The target is a bacterial Colicin D immunity protein domain-containing protein.

Target sequence: MTDLQGFHNKVMNFMVKLRNENVFDDSLYDEIFGTLEIFVEEWKTQDSIPKETFIICLYLTDFLAGGSRFLSDEDNEKLENACNAVHELFTTLED

Starting nanobody, numbered sequentially along the chain: AVQLQASGGGFVQPGGSLRLSCAASGFTDIILEIGWFRQAPGKEREFVSYIHLIIGSTYYEDSVKGRFTISRDNSKNTVYLQMNSLRAEDTATYYCAALVRLSGSGGFGLDFYWGQGTQVTVSS

Structure prediction before any mutation:
């Protein structure tokens, strides 16, 4: 996914699956993270982040950080790992 | 009482149009976004469209782009989904959902509130 609308749609679907179906969708997460890696490299060259993308990233990090008693220990570990990976990716913006 | 009231579903022929409405009431928390999801029998609930109530950005699932339009009234607590060029594949129960910023225990938090569905049937 190379456009903002597509990225936003994937994040929204991932969040709904996580909260409403209690499922960590591994394939969807991998697509989201891969697209985010591309965006972060782009943002480094622009010295700016699009507002709508920033807002969606705030939503994503909130959902990843929350954990859930309705998820298995395995899936909560996936959440913790995903949260750490996304935060580490964002720290690369510091140069 | 907190309510998301979805309406406007119905039966229509292929190529026809319907307009869905979602009215939010009773919320004391801030509603960030209101949108639509749909679920056909035997399928997962899928994203259709939503609008950010503060900045006004709109988002659409690829299969509905150019055919569906989401909008809001001036009150910001009612949104509409104009569905044009309807196809049999659009047949589903359409659910209105609100993304809400929860206050209270845990501090910053987000969750979805869901309305009852409204049926859209496009006969082939």
């Amino acid at each position: 996914m190379t456009d903002l609308q597509g990225f936003h749609n994937k994040v929204m679907n991932f969040m709904v699956k996580l909260r409403n179906e209690n499922v960590f969708d591994d394939s969807l997460y991998d697509e989201i993270f891969g697209t985010l890696e591309i965006f972060v490299e782009e943002w480094k060259t622009q010295d700016s982040i699009p507002k709508e993308t920033f807002i969606i990233c705030l939503y994503l990090t909130d959902f990843l950080a929350g954990g859930s008693r309705f998820l298995s220990d395995e899936d909560n570990e996936k959440l913790e790992n995903a949260c750490n990976a996304v935060h580490e990716l964002f720290t690369t913006l510091e140069d | 009482a907190v309510q998301l009231q979805a309406s406007g579903g119905g039966f229509v022929q292929p190529g026809g149009s319907l307009r869905l409405s979602c009215a939010a009431s009773g919320f004391t928390d801030i509603i960030l976004e209101i949108g639509w999801f749909r679920q056909a029998p035997g399928k997962e609930r899928e994203f259709v469209s939503y609008i950010h109530l503060i900045i006004g950005s709109t988002y659409y699932e690829d299969s509905v782009k150019g055919r569906f339009t989401i909008s809001r009234d001036n009150s910001k607590n009612t949104v509409y989904l104009q569905m044009n060029s309807l196809r049999a594949e659009d047949t589903a129960t359409y659910y209105c959902a609100a993304l809400v910023r929860l206050s209270g225990s845990g501090g910053f938090g987000l969750d979805f509130y869901w309305g009852q569905g409204t049926q859209v049937t496009v006969s082939s």

All structures and binding effects here come from computation rather than measurement.

## Design 1: E33I and L110D

The binder's E33 hydrogen-bonds to target Y59, while its L110 lies against target Y59, D62 and F63. With E33I and L110D, predicted binding is reduced, and the starting nanobody remains the running best. No reliable binding geometry emerges, but aspartate plausibly suits neither the aromatic rings nor the negative charge of D62.

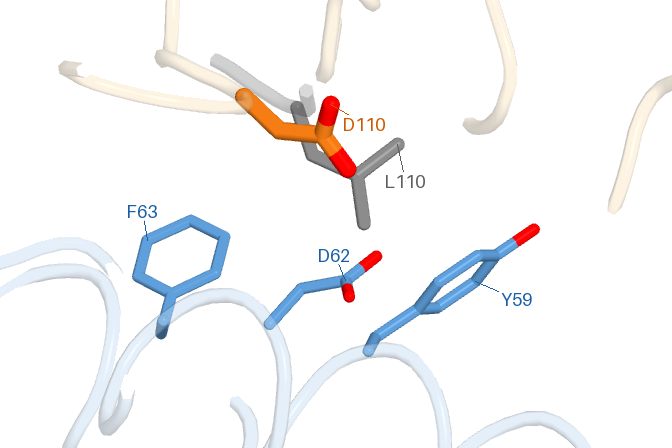
L110D is shown with the old side chain in gray, the new in orange, and target Y59, D62 and F63 in blue. Throughout, dashed lines are the polar contacts of just the one model drawn; the text follows the consensus of the predictions, so the two can differ.

## Design 2: I55L, L99F and G104I

Binder I55 grazes target E52 and I55, binder L99 contacts target Y59 and F63, and binder G104 has no steady partner. Replacing all three leaves predicted binding essentially unchanged, so nothing is kept. L55 rests against target I55 and the larger F99 adds target M15, showing that extra contact need not bring a gain.

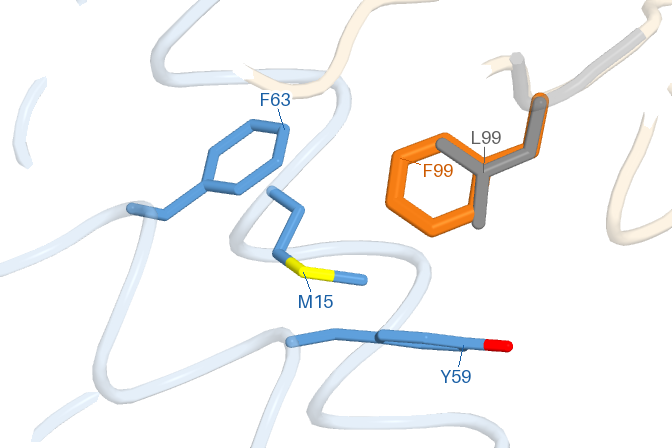
L99F is shown with target M15, Y59 and F63.

## Design 3: H52L and L53V

In the binder's CDR2 loop, H52 only brushes target I55 and Y59, and L53 makes no lasting contact. Predicted affinity increases with H52L and L53V, making this the running best.

L52 settles against both target residues, suggesting that leucine suits this nonpolar patch better than histidine, although V53 may contribute. Binder I54 now meets target I55, and binder E33 switches its hydrogen bond from target Y59 to H8.

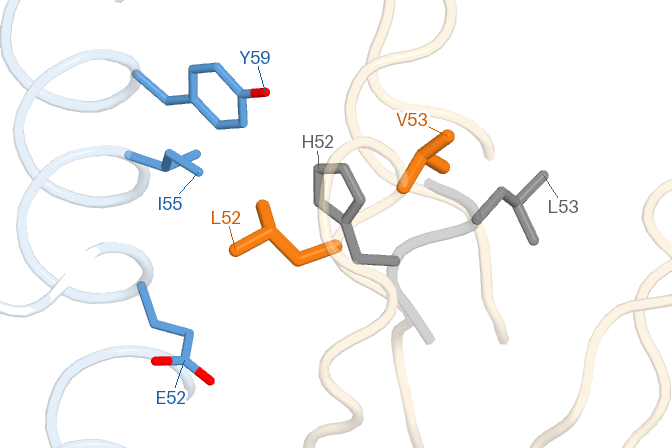
H52L and L53V are shown with target E52, I55 and Y59.

## Design 4: I55L, L99F and G109I

Binder I55 now touches target K51, E52 and I55. In CDR3, L99 skims target M12, M15 and Y59, and G109 grazes target D62. Together the replacements improve predicted binding, and all are carried forward.

L55 keeps target K51 and E52, F99 engages target M15, Y59 and F63, and I109 covers target G66, where the lack of a side chain leaves room for bulk. Since I55L and L99F bring no gain in design 2, G109I or the altered CDR2 may make the difference.

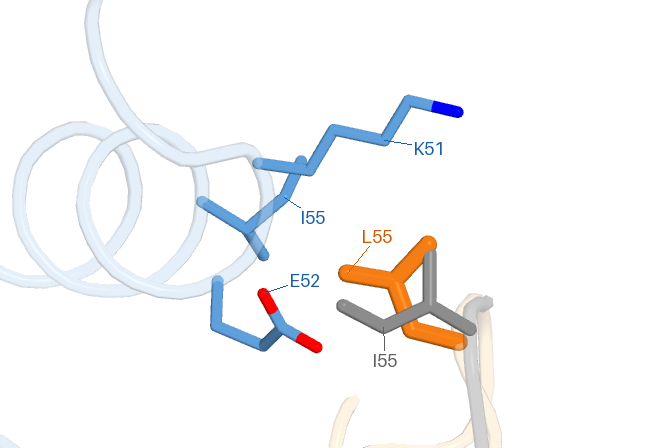
Binder I55L is shown with target K51, E52 and I55.

## Design 5: S103P

S103P changes a CDR3 serine with no steady target contact. Predicted binding is improved, and this becomes the running best. Proline finds no partner either, so contacts do not explain the gain. Its ring restricts the backbone and may help hold the loop in a useful shape.

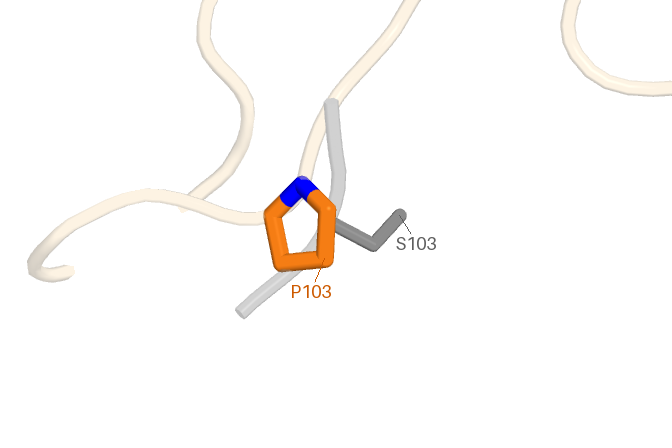
S103P is shown, with no target residue close enough to draw.

## Design 6: F112L

Binder F112 sits among target M12, M15, V16 and R19. With leucine there, predicted affinity decreases, so phenylalanine stays. L112 retains V16 and R19 but loses both methionines. The broad aromatic ring probably fills this hydrophobic surface in a way the smaller side chain cannot.

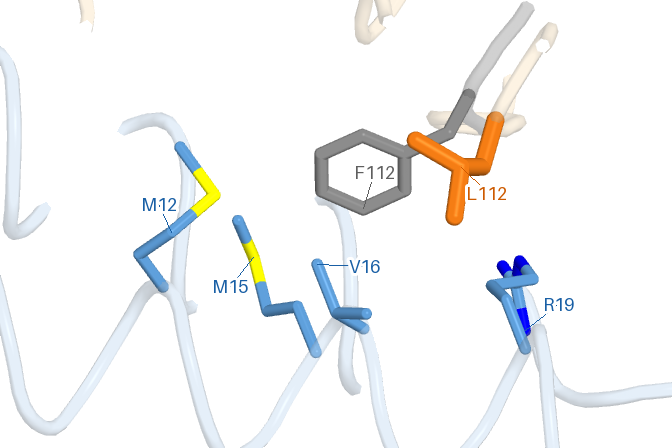
F112L is shown with target M12, M15, V16 and R19.

## Design 7: E33I, L52I and F99L

Binder E33 hydrogen-bonds to target H8, L52 contacts target E52, I55 and Y59, and F99 meets target M15, Y59 and F63. The combined replacements reduce predicted binding and are dropped.

I33 touches target M12 and Y59 but cannot supply the hydrogen bond, while I52 and L99 make only glancing contacts. Either the lost polar interaction or the looser fit could be responsible.

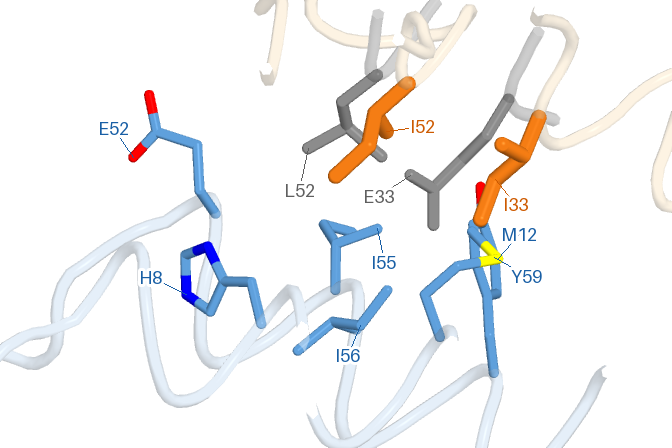
E33I and L52I are shown with target H8, M12, E52, I55, I56 and Y59.

## Design 8: L32V and I54T

Binder L32 leans on target Y59, and binder I54 on target I55. Predicted affinity decreases sharply with L32V and I54T, and neither is kept. V32 still reaches Y59, T54 only brushes the target, and binder I109 loses target G66. Reduced nonpolar bulk may matter, though these modest changes hardly explain so large a drop.

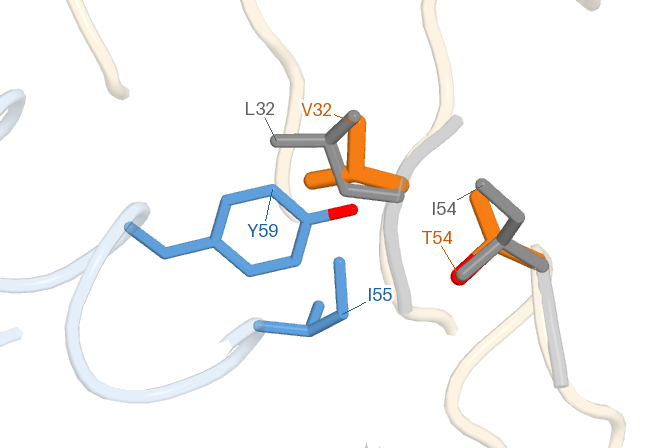
I54T and L32V are shown with target I55 and Y59.

## Design 9: S105P and F108Y

In CDR3, S105 has no steady partner and F108 grazes target G66. Predicted binding is about the same after both replacements, so the running best stands. P105 remains out of contact and Y108 still grazes G66, as might be expected at the margin of an interface.

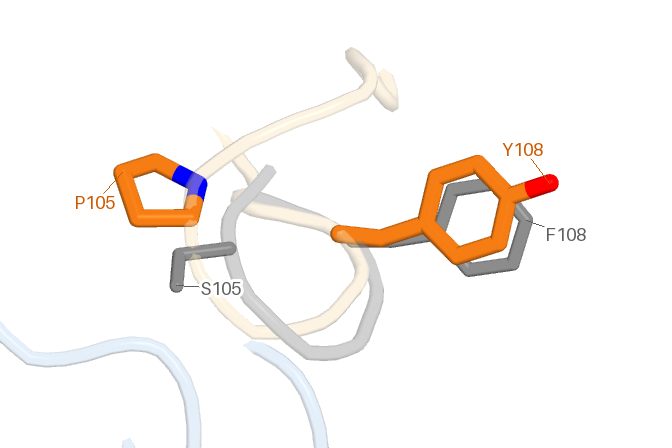
F108Y and S105P are shown, with no target residue close enough to draw.

## Design 10: G104I

G104I adds bulk at a binder glycine that makes no lasting contact. It leaves predicted binding effectively unchanged and is not adopted. Isoleucine finds no partner, and binder I109 loses target G66, which suggests that this particular contact is dispensable.

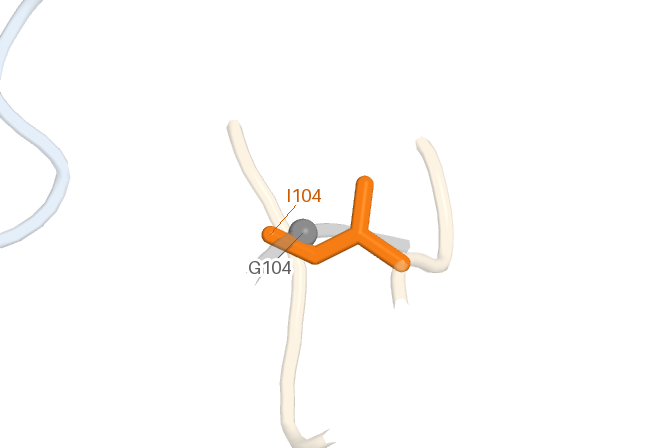
G104I is shown, with no target residue in drawing range.

## Design 11: G104I and F108Y

This pairing changes the binder's noncontacting G104 and its F108, which skims target G66. There is no clear change in predicted affinity, and the running best holds. I104 remains free, while Y108 touches and hydrogen-bonds to target D62. The new bond may merely repay the cost of taking both polar groups away from water.

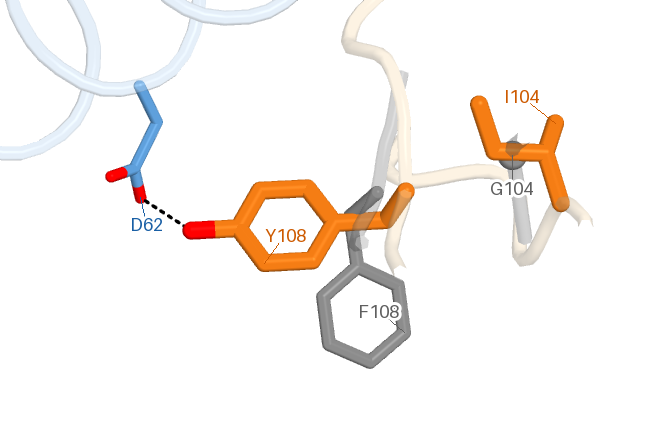
F108Y and G104I are shown with target D62.

## Design 12: S105P

Binder S105, which lacks a steady target contact, now becomes proline on its own. Predicted binding is essentially unchanged, so serine stays. P105 gains no partner, and binder I109 shifts from target G66 to R19. Any benefit of stiffening this loop appears to depend on position.

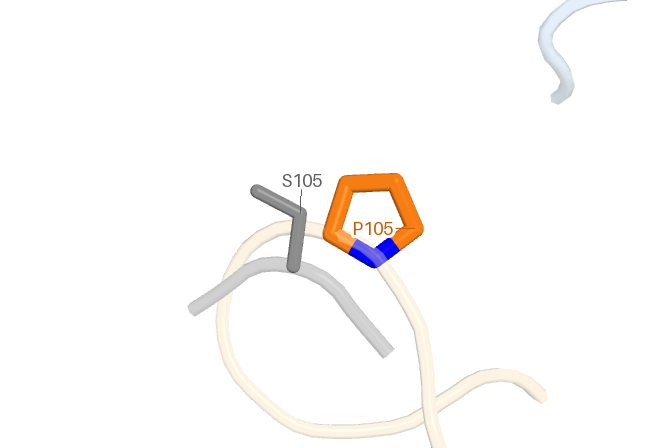
S105P is shown, with no target residue near enough to include.

## Design 13: L32I, T58S and F99M

Binder L32 contacts target Y59, T58 brushes target Q5, and F99 spans target M15, Y59 and F63. Predicted affinity decreases, and the replacements are discarded.

I32 and S58 keep similar contacts, but M99 loses target F63 and binder I109 leaves target G66. Losing the ring at 99 or changing the branching at 32 could loosen the fit, but neither is tested alone.

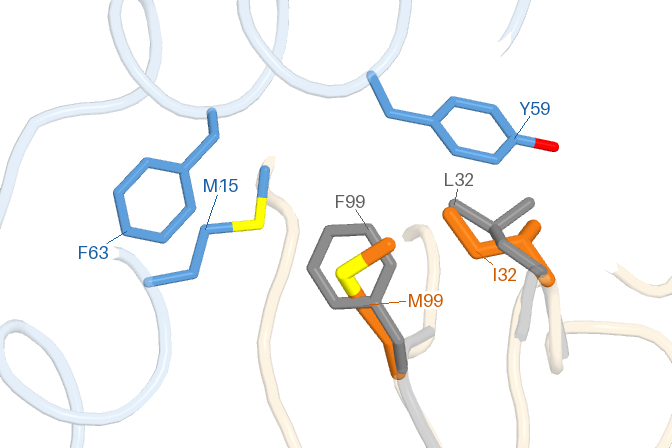
F99M and L32I are shown with target M15, Y59 and F63.

## Design 14: L110P, D111T and F112M

Binder L110 contacts target Y59, D62 and F63, and its backbone hydrogen-bonds to target R19. Binder D111 forms a salt bridge with that arginine, and F112 covers target M12, M15, V16 and R19. Replacing this stretch greatly reduces predicted binding, so it is left as it was.

P110 retains only F63, M112 only V16, and the uncharged T111 has no steady partner. The drop probably reflects losing hydrophobic coverage and charge pairing together, perhaps with backbone distortion from proline.

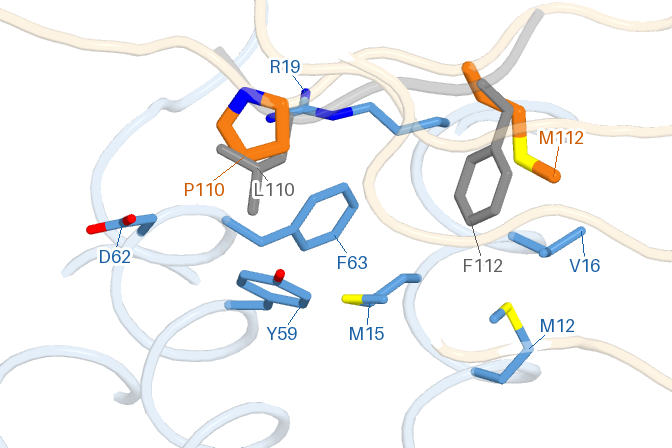
L110P and F112M are shown with target M12, M15, V16, R19, Y59, D62 and F63.

## Design 15: I54S

Binder I54 rests against target I55. With serine in its place, predicted binding is about unchanged, and the running best is retained. S54 only skims target I55 and Y59, but binder L55 picks up target I55, possibly compensating. This tolerance casts suspicion on L32V in design 8, although serine and threonine need not behave alike.

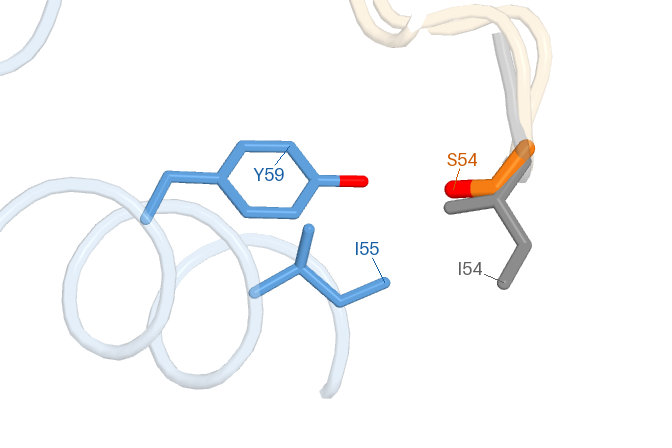
I54S is shown with target I55 and Y59.

## Design 16: V100A and F108Y

Binder V100 has no steady target contact, and F108 lightly touches target G66. The pair of replacements reduces predicted binding and is set aside. Neither new residue holds a target contact, so the interface offers little explanation. Because F108Y is tolerated in designs 9 and 11, V100A is the likelier cause, perhaps by removing internal support for CDR3.

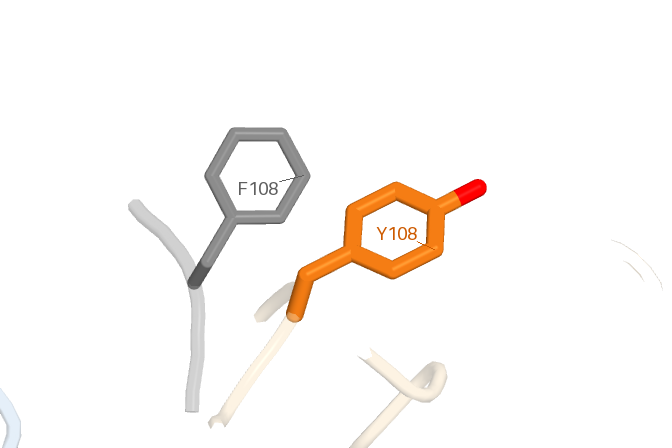
F108Y is shown, with no target residue close enough to draw.

## Design 17: I54S and F99L

These replacements shrink binder I54, beside target I55, and binder F99, against target M15, Y59 and F63. Predicted affinity stays about level, and neither is adopted. S54 makes only light contacts, L99 keeps target M15, and binder L55 again reaches target I55. Leucine thus seems acceptable at 99, pointing toward E33I or L52I as the liability in design 7.

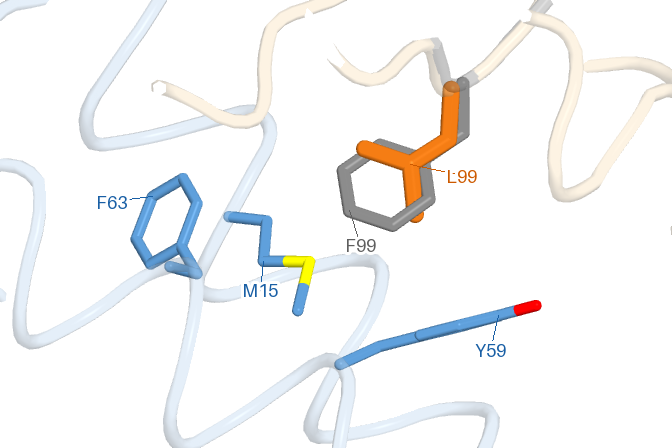
F99L is shown with target M15, Y59 and F63.

## The overall best and what the target favors

Design 5 is the overall best, carrying H52L, L53V, I55L, L99F, S103P and G109I. Its predicted binding is greatly improved over the start, and its interface is modelled with confidence.

Final sequence: AVQLQASGGGFVQPGGSLRLSCAASGFTDIILEIGWFRQAPGKEREFVSYILVILGSTYYEDSVKGRFTISRDNSKNTVYLQMNSLRAEDTATYYCAAFVRLPGSGGFILDFYWGQGTQVTVSS

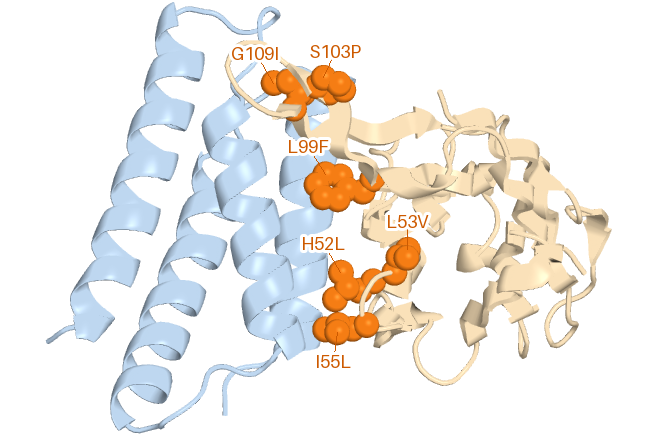
The final complex is shown with the target in pale blue, the binder in pale orange, and side chains that differ from the start as orange spheres.

The predictions favor hydrophobic coverage of the target's helices. Binder position 112 prefers phenylalanine to leucine over target M12, M15 and V16. Leucines at binder 32, 52 and 110 surround target Y59, with phenylalanine at 99 alongside, though leucine can serve there. Framework residues F37, F47 and W114 extend the interface but are never varied.

The favored design also pairs binder E33 with target H8, D111 with target R19, and the untested E44 with target K17. Away from the contacts, the predictions favor proline at binder 103 and probably valine at 100, while 104, 105 and 108 tolerate the replacements tried. They argue against shrinking binder F112 and, on evidence from combined replacements only, against aspartate or proline at 110, beta-branched residues at 32 or 52, and removing the acidic side chains at 33 and 111.